# Side-chain swaps in a minibinder for a thioesterase family protein

The target is a thioesterase family protein.

Target sequence: MQAKKVSESEVVMTHRPLPQDANPAGYVHGGVILKHIDLAGAVAAMRHCRTPVVTASIDRMDFRAPVNVGELMLLKASVNLTGGTSLEVGVRVEAENLLTGEVRHAASAYLTFVAMGPDRKPVAVPPLLCETPTHERRCVEARRRRELRREERRAERDAQAAQHCTCDDEPVV

Starting binder: GILMRARIAVPSPDGKGFDEYLVLVRPIRNPNDGSRLLRMEIRRIYPDGSPSDEPLAVIEKPFESRDDFYELFSFFS

Here is the predicted structure of the unmutated complex.
């Protein structure tokens, strides 16, 4: 399977929130921002995989500032890391003041997607080719996030095993 | 597992900084009828970076579509 460059997955999407997308103070609802993060992440993942994808998890969402009605949301996404059938996509959300041109960081998230093949089963993803120091840094950071997720799953399994040993391991005669 | 883990910075009511929250969302099953629910736990993050021991809030919502997930997070705006 041919490796694909990070740049082949890059996407910039824009969305101009409407008044119905916001609370009475004019702040865009977090669910609207999250929906667009998920959509942009899926586009980047599909560009890499050329398969349908499903969102497995959204990690480390960092909601730093409100987005206001009247601003432009810019959603920038690309693949950070690939596994066997899964990949991590980073999404950065910026808010642009359309009158001044000023741009600020509004949110970021890291999403894990699974590539889906025929019969809705996971399929192998192409390996990732990092071209720049920035791509390499994102890959290193994504590996740390993946290890933390793996540790959390191990801890959950260990807690379940301990509960079974104390509660459910006695034989039924 | 965890469907979403988010850190949210909200301007403090007094205007002197930000209050930070950890939000965890998990799909779960209703033990009575097996239907799917989303469970959202909200915890304060203290200045030393540690989360509160107890959730400030727990919100459960039926999980019938992906829109239910987005709507749950619309609690934050």

All structures and binding outcomes here are computed predictions, not laboratory measurements.

## The first strand and the helix

Problem: Does swapping Arg5 to Asn, Tyr70 to Gln and Ser74 to Tyr make predicted binding better or worse?

Solution: Far worse, so the starting design remains the incumbent. In the binder's first strand, Asn5 keeps the backbone pairing but loses the salt bridge to target Glu152. In its helix, Gln70 gives up target Leu34 and Asp38, while Tyr74 trades a hydrogen bond to target Gly31 for packing. No single swap can be blamed.

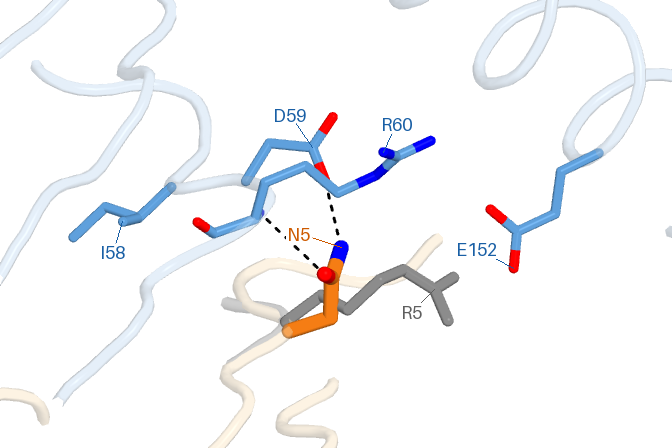
Arg5 to Asn, with the old side chain gray, the new orange, and target Ile58, Asp59, Arg60 and Glu152 blue. These views use one predicted model apiece and draw its polar contacts as dashes; the text goes by what most predictions agree on, which may be fewer bonds.

Problem: Would I regret ordering Phe69 to Leu?

Solution: No, predicted binding improves, and this variant becomes the incumbent. The smaller helix residue keeps target Leu34 and releases Ile58, while binder Ala9 reaches target Arg64 and binder Arg66 hydrogen-bonds to target Thr55. Leucine may let the helix settle more comfortably.

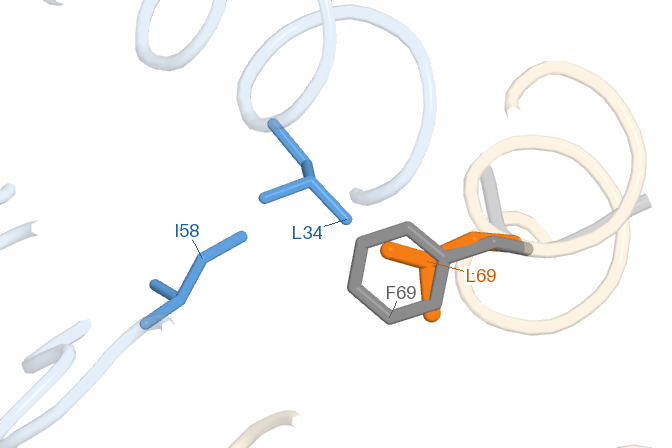
Phe69 to Leu beside target Leu34 and Ile58.

Problem: Is the Phe73 to Asp variant worth pursuing?

Solution: No, it is predicted to bind far worse. The ring extends from the helix against target Gly30, Gly31, Leu34, Met61 and Phe63. Aspartate only grazes target His29, and the binder shifts, probably because a charge is costly to bury in this nonpolar patch.

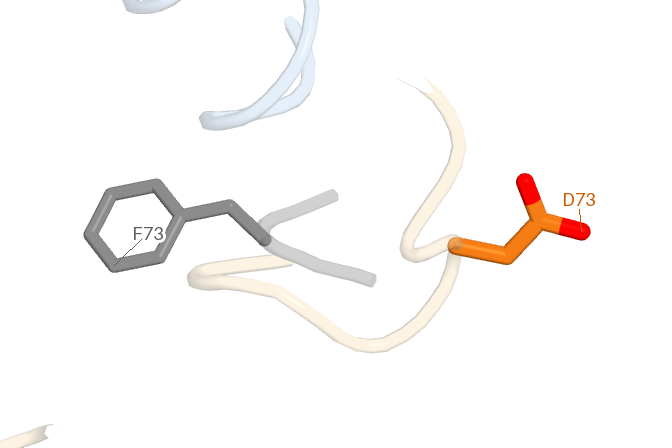
Phe73 to Asp, with the old binder overlaid on the new pose.

Problem: Does Arg5 to His strengthen the binder's hold?

Solution: No, predicted binding stays roughly level. Salt bridges to target Asp59 and Glu152 disappear, but backbone hydrogen bonds to Ile58, Arg60 and Met61 persist, suggesting that the charge adds little.

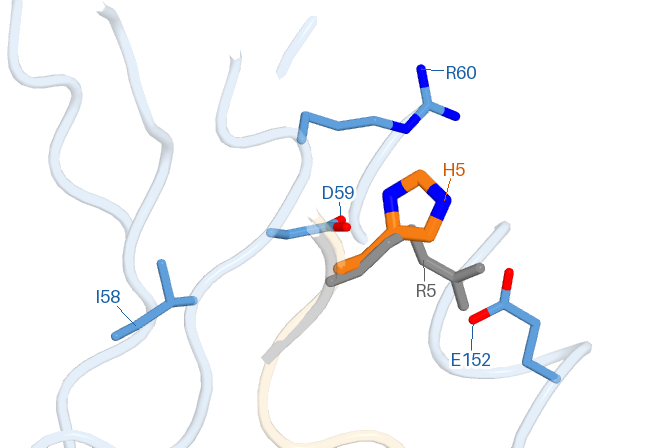
Arg5 to His near target Ile58, Asp59, Arg60 and Glu152.

Problem: Is Tyr70 to Leu an improvement over the incumbent?

Solution: No, it is a large step backward in predicted binding. Leucine still meets target Leu34 and Lys35 but has no hydroxyl to hydrogen-bond with Asp38. Binder Arg66, Leu69 and Phe73 also lose contacts, so tyrosine may position the whole helix.

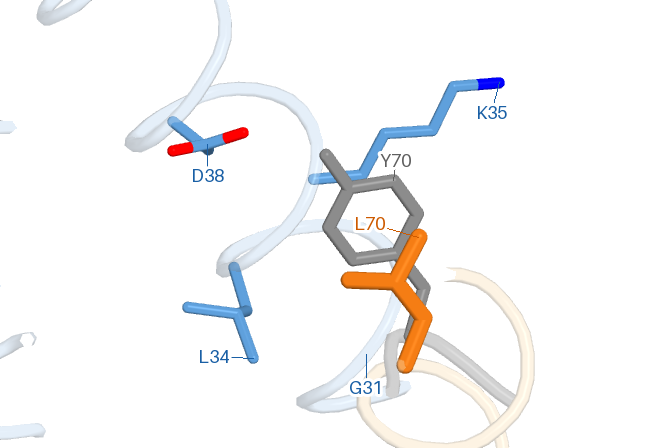
Tyr70 to Leu beside target Gly31, Leu34, Lys35 and Asp38.

Problem: Does a variant with Arg66 to Trp and Phe76 to Ile bind better or worse?

Solution: Worse; predicted binding drops. In the helix, Trp66 rests against target Thr55 and Ile58, sacrificing a salt bridge to Asp38 and hydrogen bonds to Thr55. In the binder's tail, Ile76 loses the backbone bond to target Gly30. Either swap could be responsible.

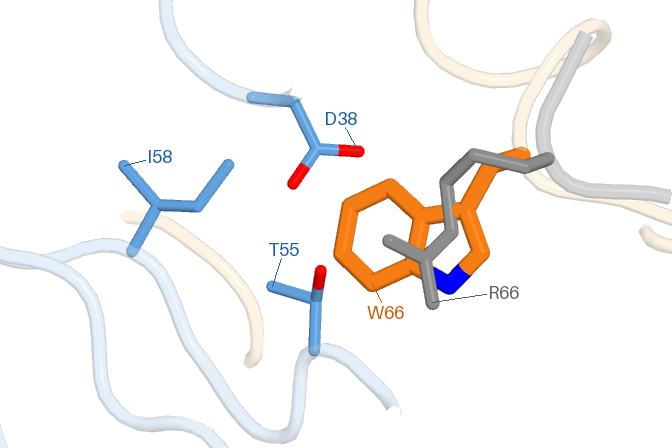
Arg66 to Trp near target Asp38, Thr55 and Ile58.

Problem: Would I regret ordering Ala9 to Ile with Phe73 to Thr?

Solution: Probably; computed binding gets worse. Small, polar Thr73 retains only target Leu34 from the ring's patch. On the strand, Ile9 loses target Arg64, and binder Ile8 leaves target Phe63. An underfilled patch is a plausible cause, though the swaps are not separated.

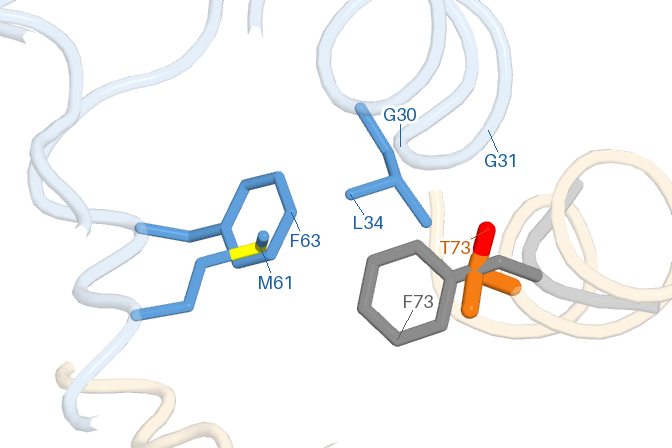
Phe73 to Thr amid target Gly30, Gly31, Leu34, Met61 and Phe63.

Problem: Is Tyr70 to Arg worth pursuing?

Solution: No, predicted binding is far worse. The binder cannot be placed reliably, so its new contacts are unknown. Although arginine could in principle pair with target Asp38, it apparently cannot replace tyrosine's ring and hydroxyl.

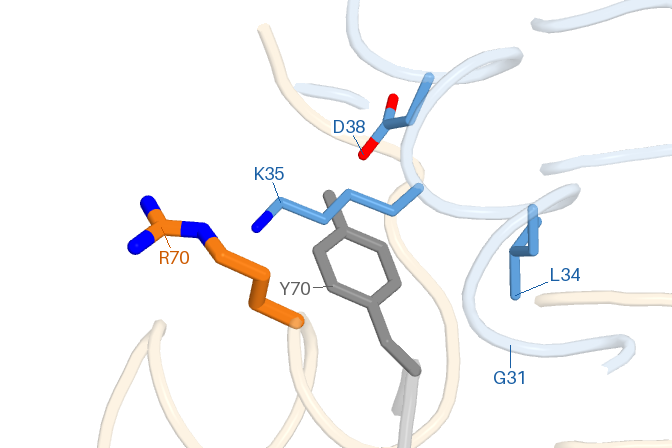
Tyr70 to Arg overlaid on the earlier pose, with target Gly31, Leu34, Lys35 and Asp38.

## The amino terminus, strands and adjoining helix

Problem: Does Leu3 to His with Phe18 to His strengthen the hold?

Solution: No, modelled binding stays about where it was. First-strand His3 keeps its backbone bond to target Ile58 and adds hydrogen bonds to Ala56, Arg153 and Glu156. Second-strand His18 loses a faint contact with target Arg64, and binder Arg5 loses target Asp59. The new bonds may merely replace bonds to water.

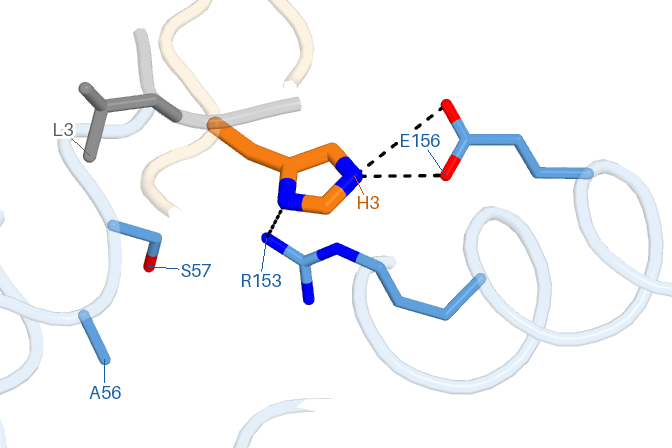
Leu3 to His near target Ala56, Ser57, Arg153 and Glu156.

Problem: Is Ile2 to Phe an improvement over the incumbent?

Solution: No, it is predicted to be on par. Isoleucine in this terminal loop only brushes target Ser57 and Glu152, and phenylalanine only Ser57, so the ring seems to find little to cover.

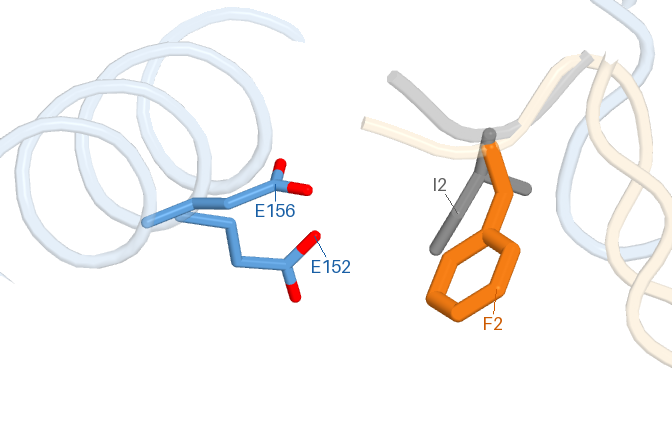
Ile2 to Phe near target Glu152 and Glu156.

Problem: Does a variant with Met4 to Leu and Pro55 to Ile bind better or worse?

Solution: Better; predicted binding improves, and both swaps enter the incumbent. Like methionine, Leu4 lies against target Leu34, Ile58 and Met61, while binder loop position 55 makes no lasting contact before or after. The contacts do not explain the gain.

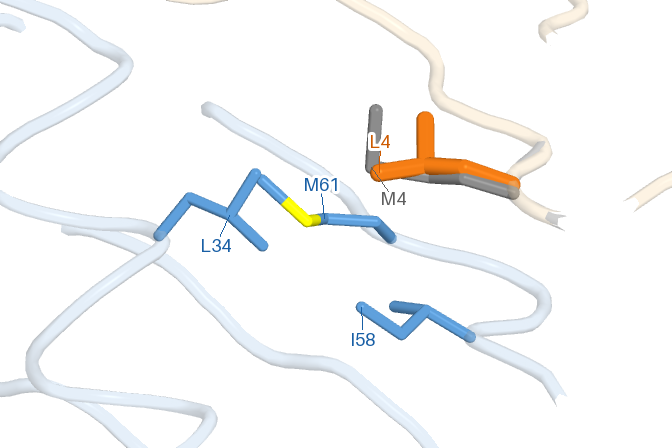
Met4 to Leu beside target Leu34, Ile58 and Met61.

Problem: Would I regret ordering Ile2 to Trp with Leu4 to Val?

Solution: Not really; predicted binding is essentially unchanged, and the incumbent stays. Trp2 just skims target Ser57. The shorter Val4 keeps target Ile58 but loses Leu34 and Met61, and binder Leu69 and Phe73 also shed packing. The contacts leave this tolerance unexplained.

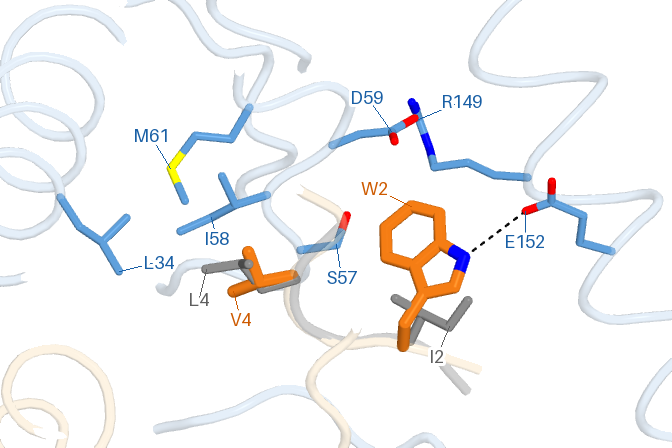
Leu4 to Val and Ile2 to Trp, with target residues including Leu34, Ser57, Ile58 and Met61.

Problem: Is a variant with Ile2 to Val, Ala6 to Ser and Leu69 to Arg worth pursuing?

Solution: No, it is expected to bind far worse, and no dependable placement emerges. In the incumbent, Ala6 touches target Met61 and Leu69 touches target Leu34, while Ile2 is peripheral. Putting polar or charged groups against those hydrophobic residues may be the trouble, but no swap is isolated.

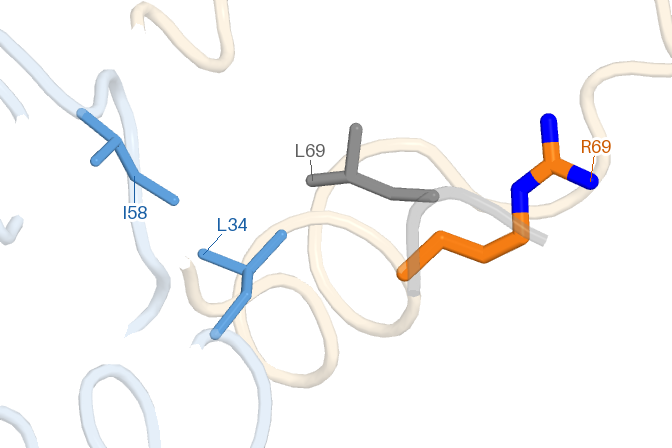
Leu69 to Arg overlaid on the earlier pose, with target Leu34 and Ile58.

Problem: Does Leu4 to Asp strengthen the hold?

Solution: No, predicted binding weakens. Aspartate abandons target Leu34, Ile58 and Met61 for a salt bridge with Arg153. The binder shifts and its strand loses backbone bonds to target Ile58, Arg60 and Met61, suggesting that a nonpolar residue here keeps the strands aligned.

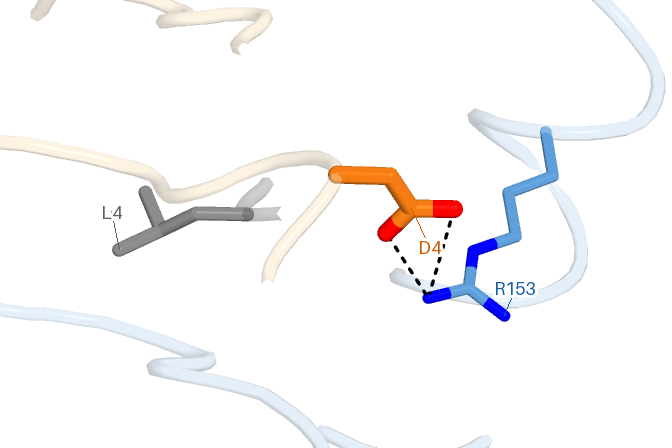
Leu4 to Asp near target Arg153, with the old binder overlaid on the new pose.

Problem: Is Arg5 to Phe with Ile8 to Val an improvement?

Solution: No, computed binding is on par. Phe5 keeps the backbone pairing and exchanges its salt bridges for packing against target Arg60. Val8, like isoleucine, contacts target Phe63. Position 5 again looks tolerant.

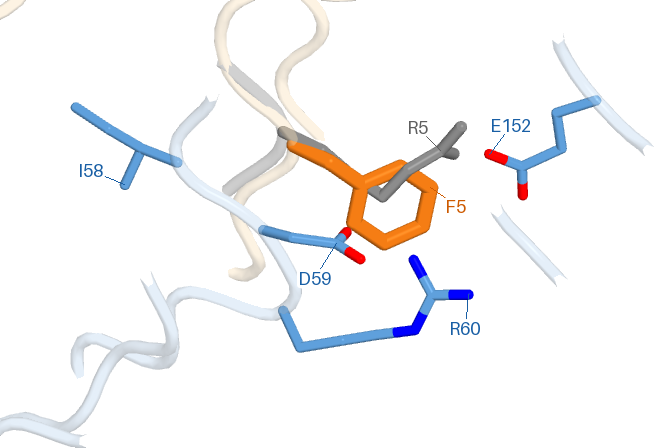
Arg5 to Phe near target Ile58, Asp59, Arg60 and Glu152.

Problem: Does a variant with Ile8 to Val, Pro27 to Arg and Phe73 to Trp bind better or worse?

Solution: Better; predicted binding improves, making this the incumbent. Trp73 covers target Gly30, Leu34, Met61 and Phe63 as phenylalanine does, perhaps more fully. Second-strand Arg27 gains glancing contacts with target Ala56 and Asp169, and Val8 keeps target Phe63. Binder Ala9 adds a backbone bond to target Ala65, while binder Arg66 loses its bond to target Thr55's backbone. No swap can claim the credit alone.

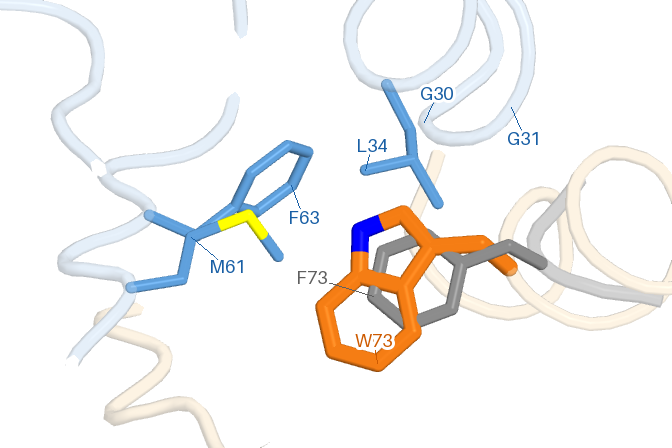
Phe73 to Trp amid target Gly30, Gly31, Leu34, Met61 and Phe63.

## The whole interface

The best design carries Met4 to Leu, Ile8 to Val, Pro27 to Arg, Pro55 to Ile, Phe69 to Leu and Phe73 to Trp. It is predicted to bind far better than the start, with a confidently modelled interface.

Final binder: GILLRARVAVPSPDGKGFDEYLVLVRRIRNPNDGSRLLRMEIRRIYPDGSPSDEILAVIEKPFESRDDLYELWSFFS

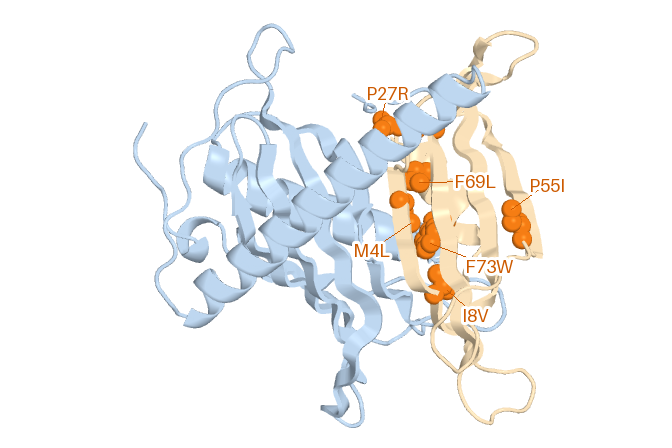
The final complex, with the target pale blue, the binder pale orange and changed side chains as orange spheres.

The predictions favor a binder strand, positions 3 to 9, whose backbone pairs along target Ile58 to Ala65. Nonpolar side chains suit binder positions 4, 6 and 8, while positions 2, 3 and 5 tolerate change.

On the binder's helix, they favor leucine at 69 against target Leu34, tyrosine at 70 bonded to target Asp38, and a large aromatic at 73 over target Leu34, Met61 and Phe63. Binder Arg66, Ser74 and Phe76 also look worth keeping, though that evidence comes from combined swaps.

They disfavor replacing Tyr70, putting a small polar residue at 73, or pointing charge into the target's hydrophobic patch.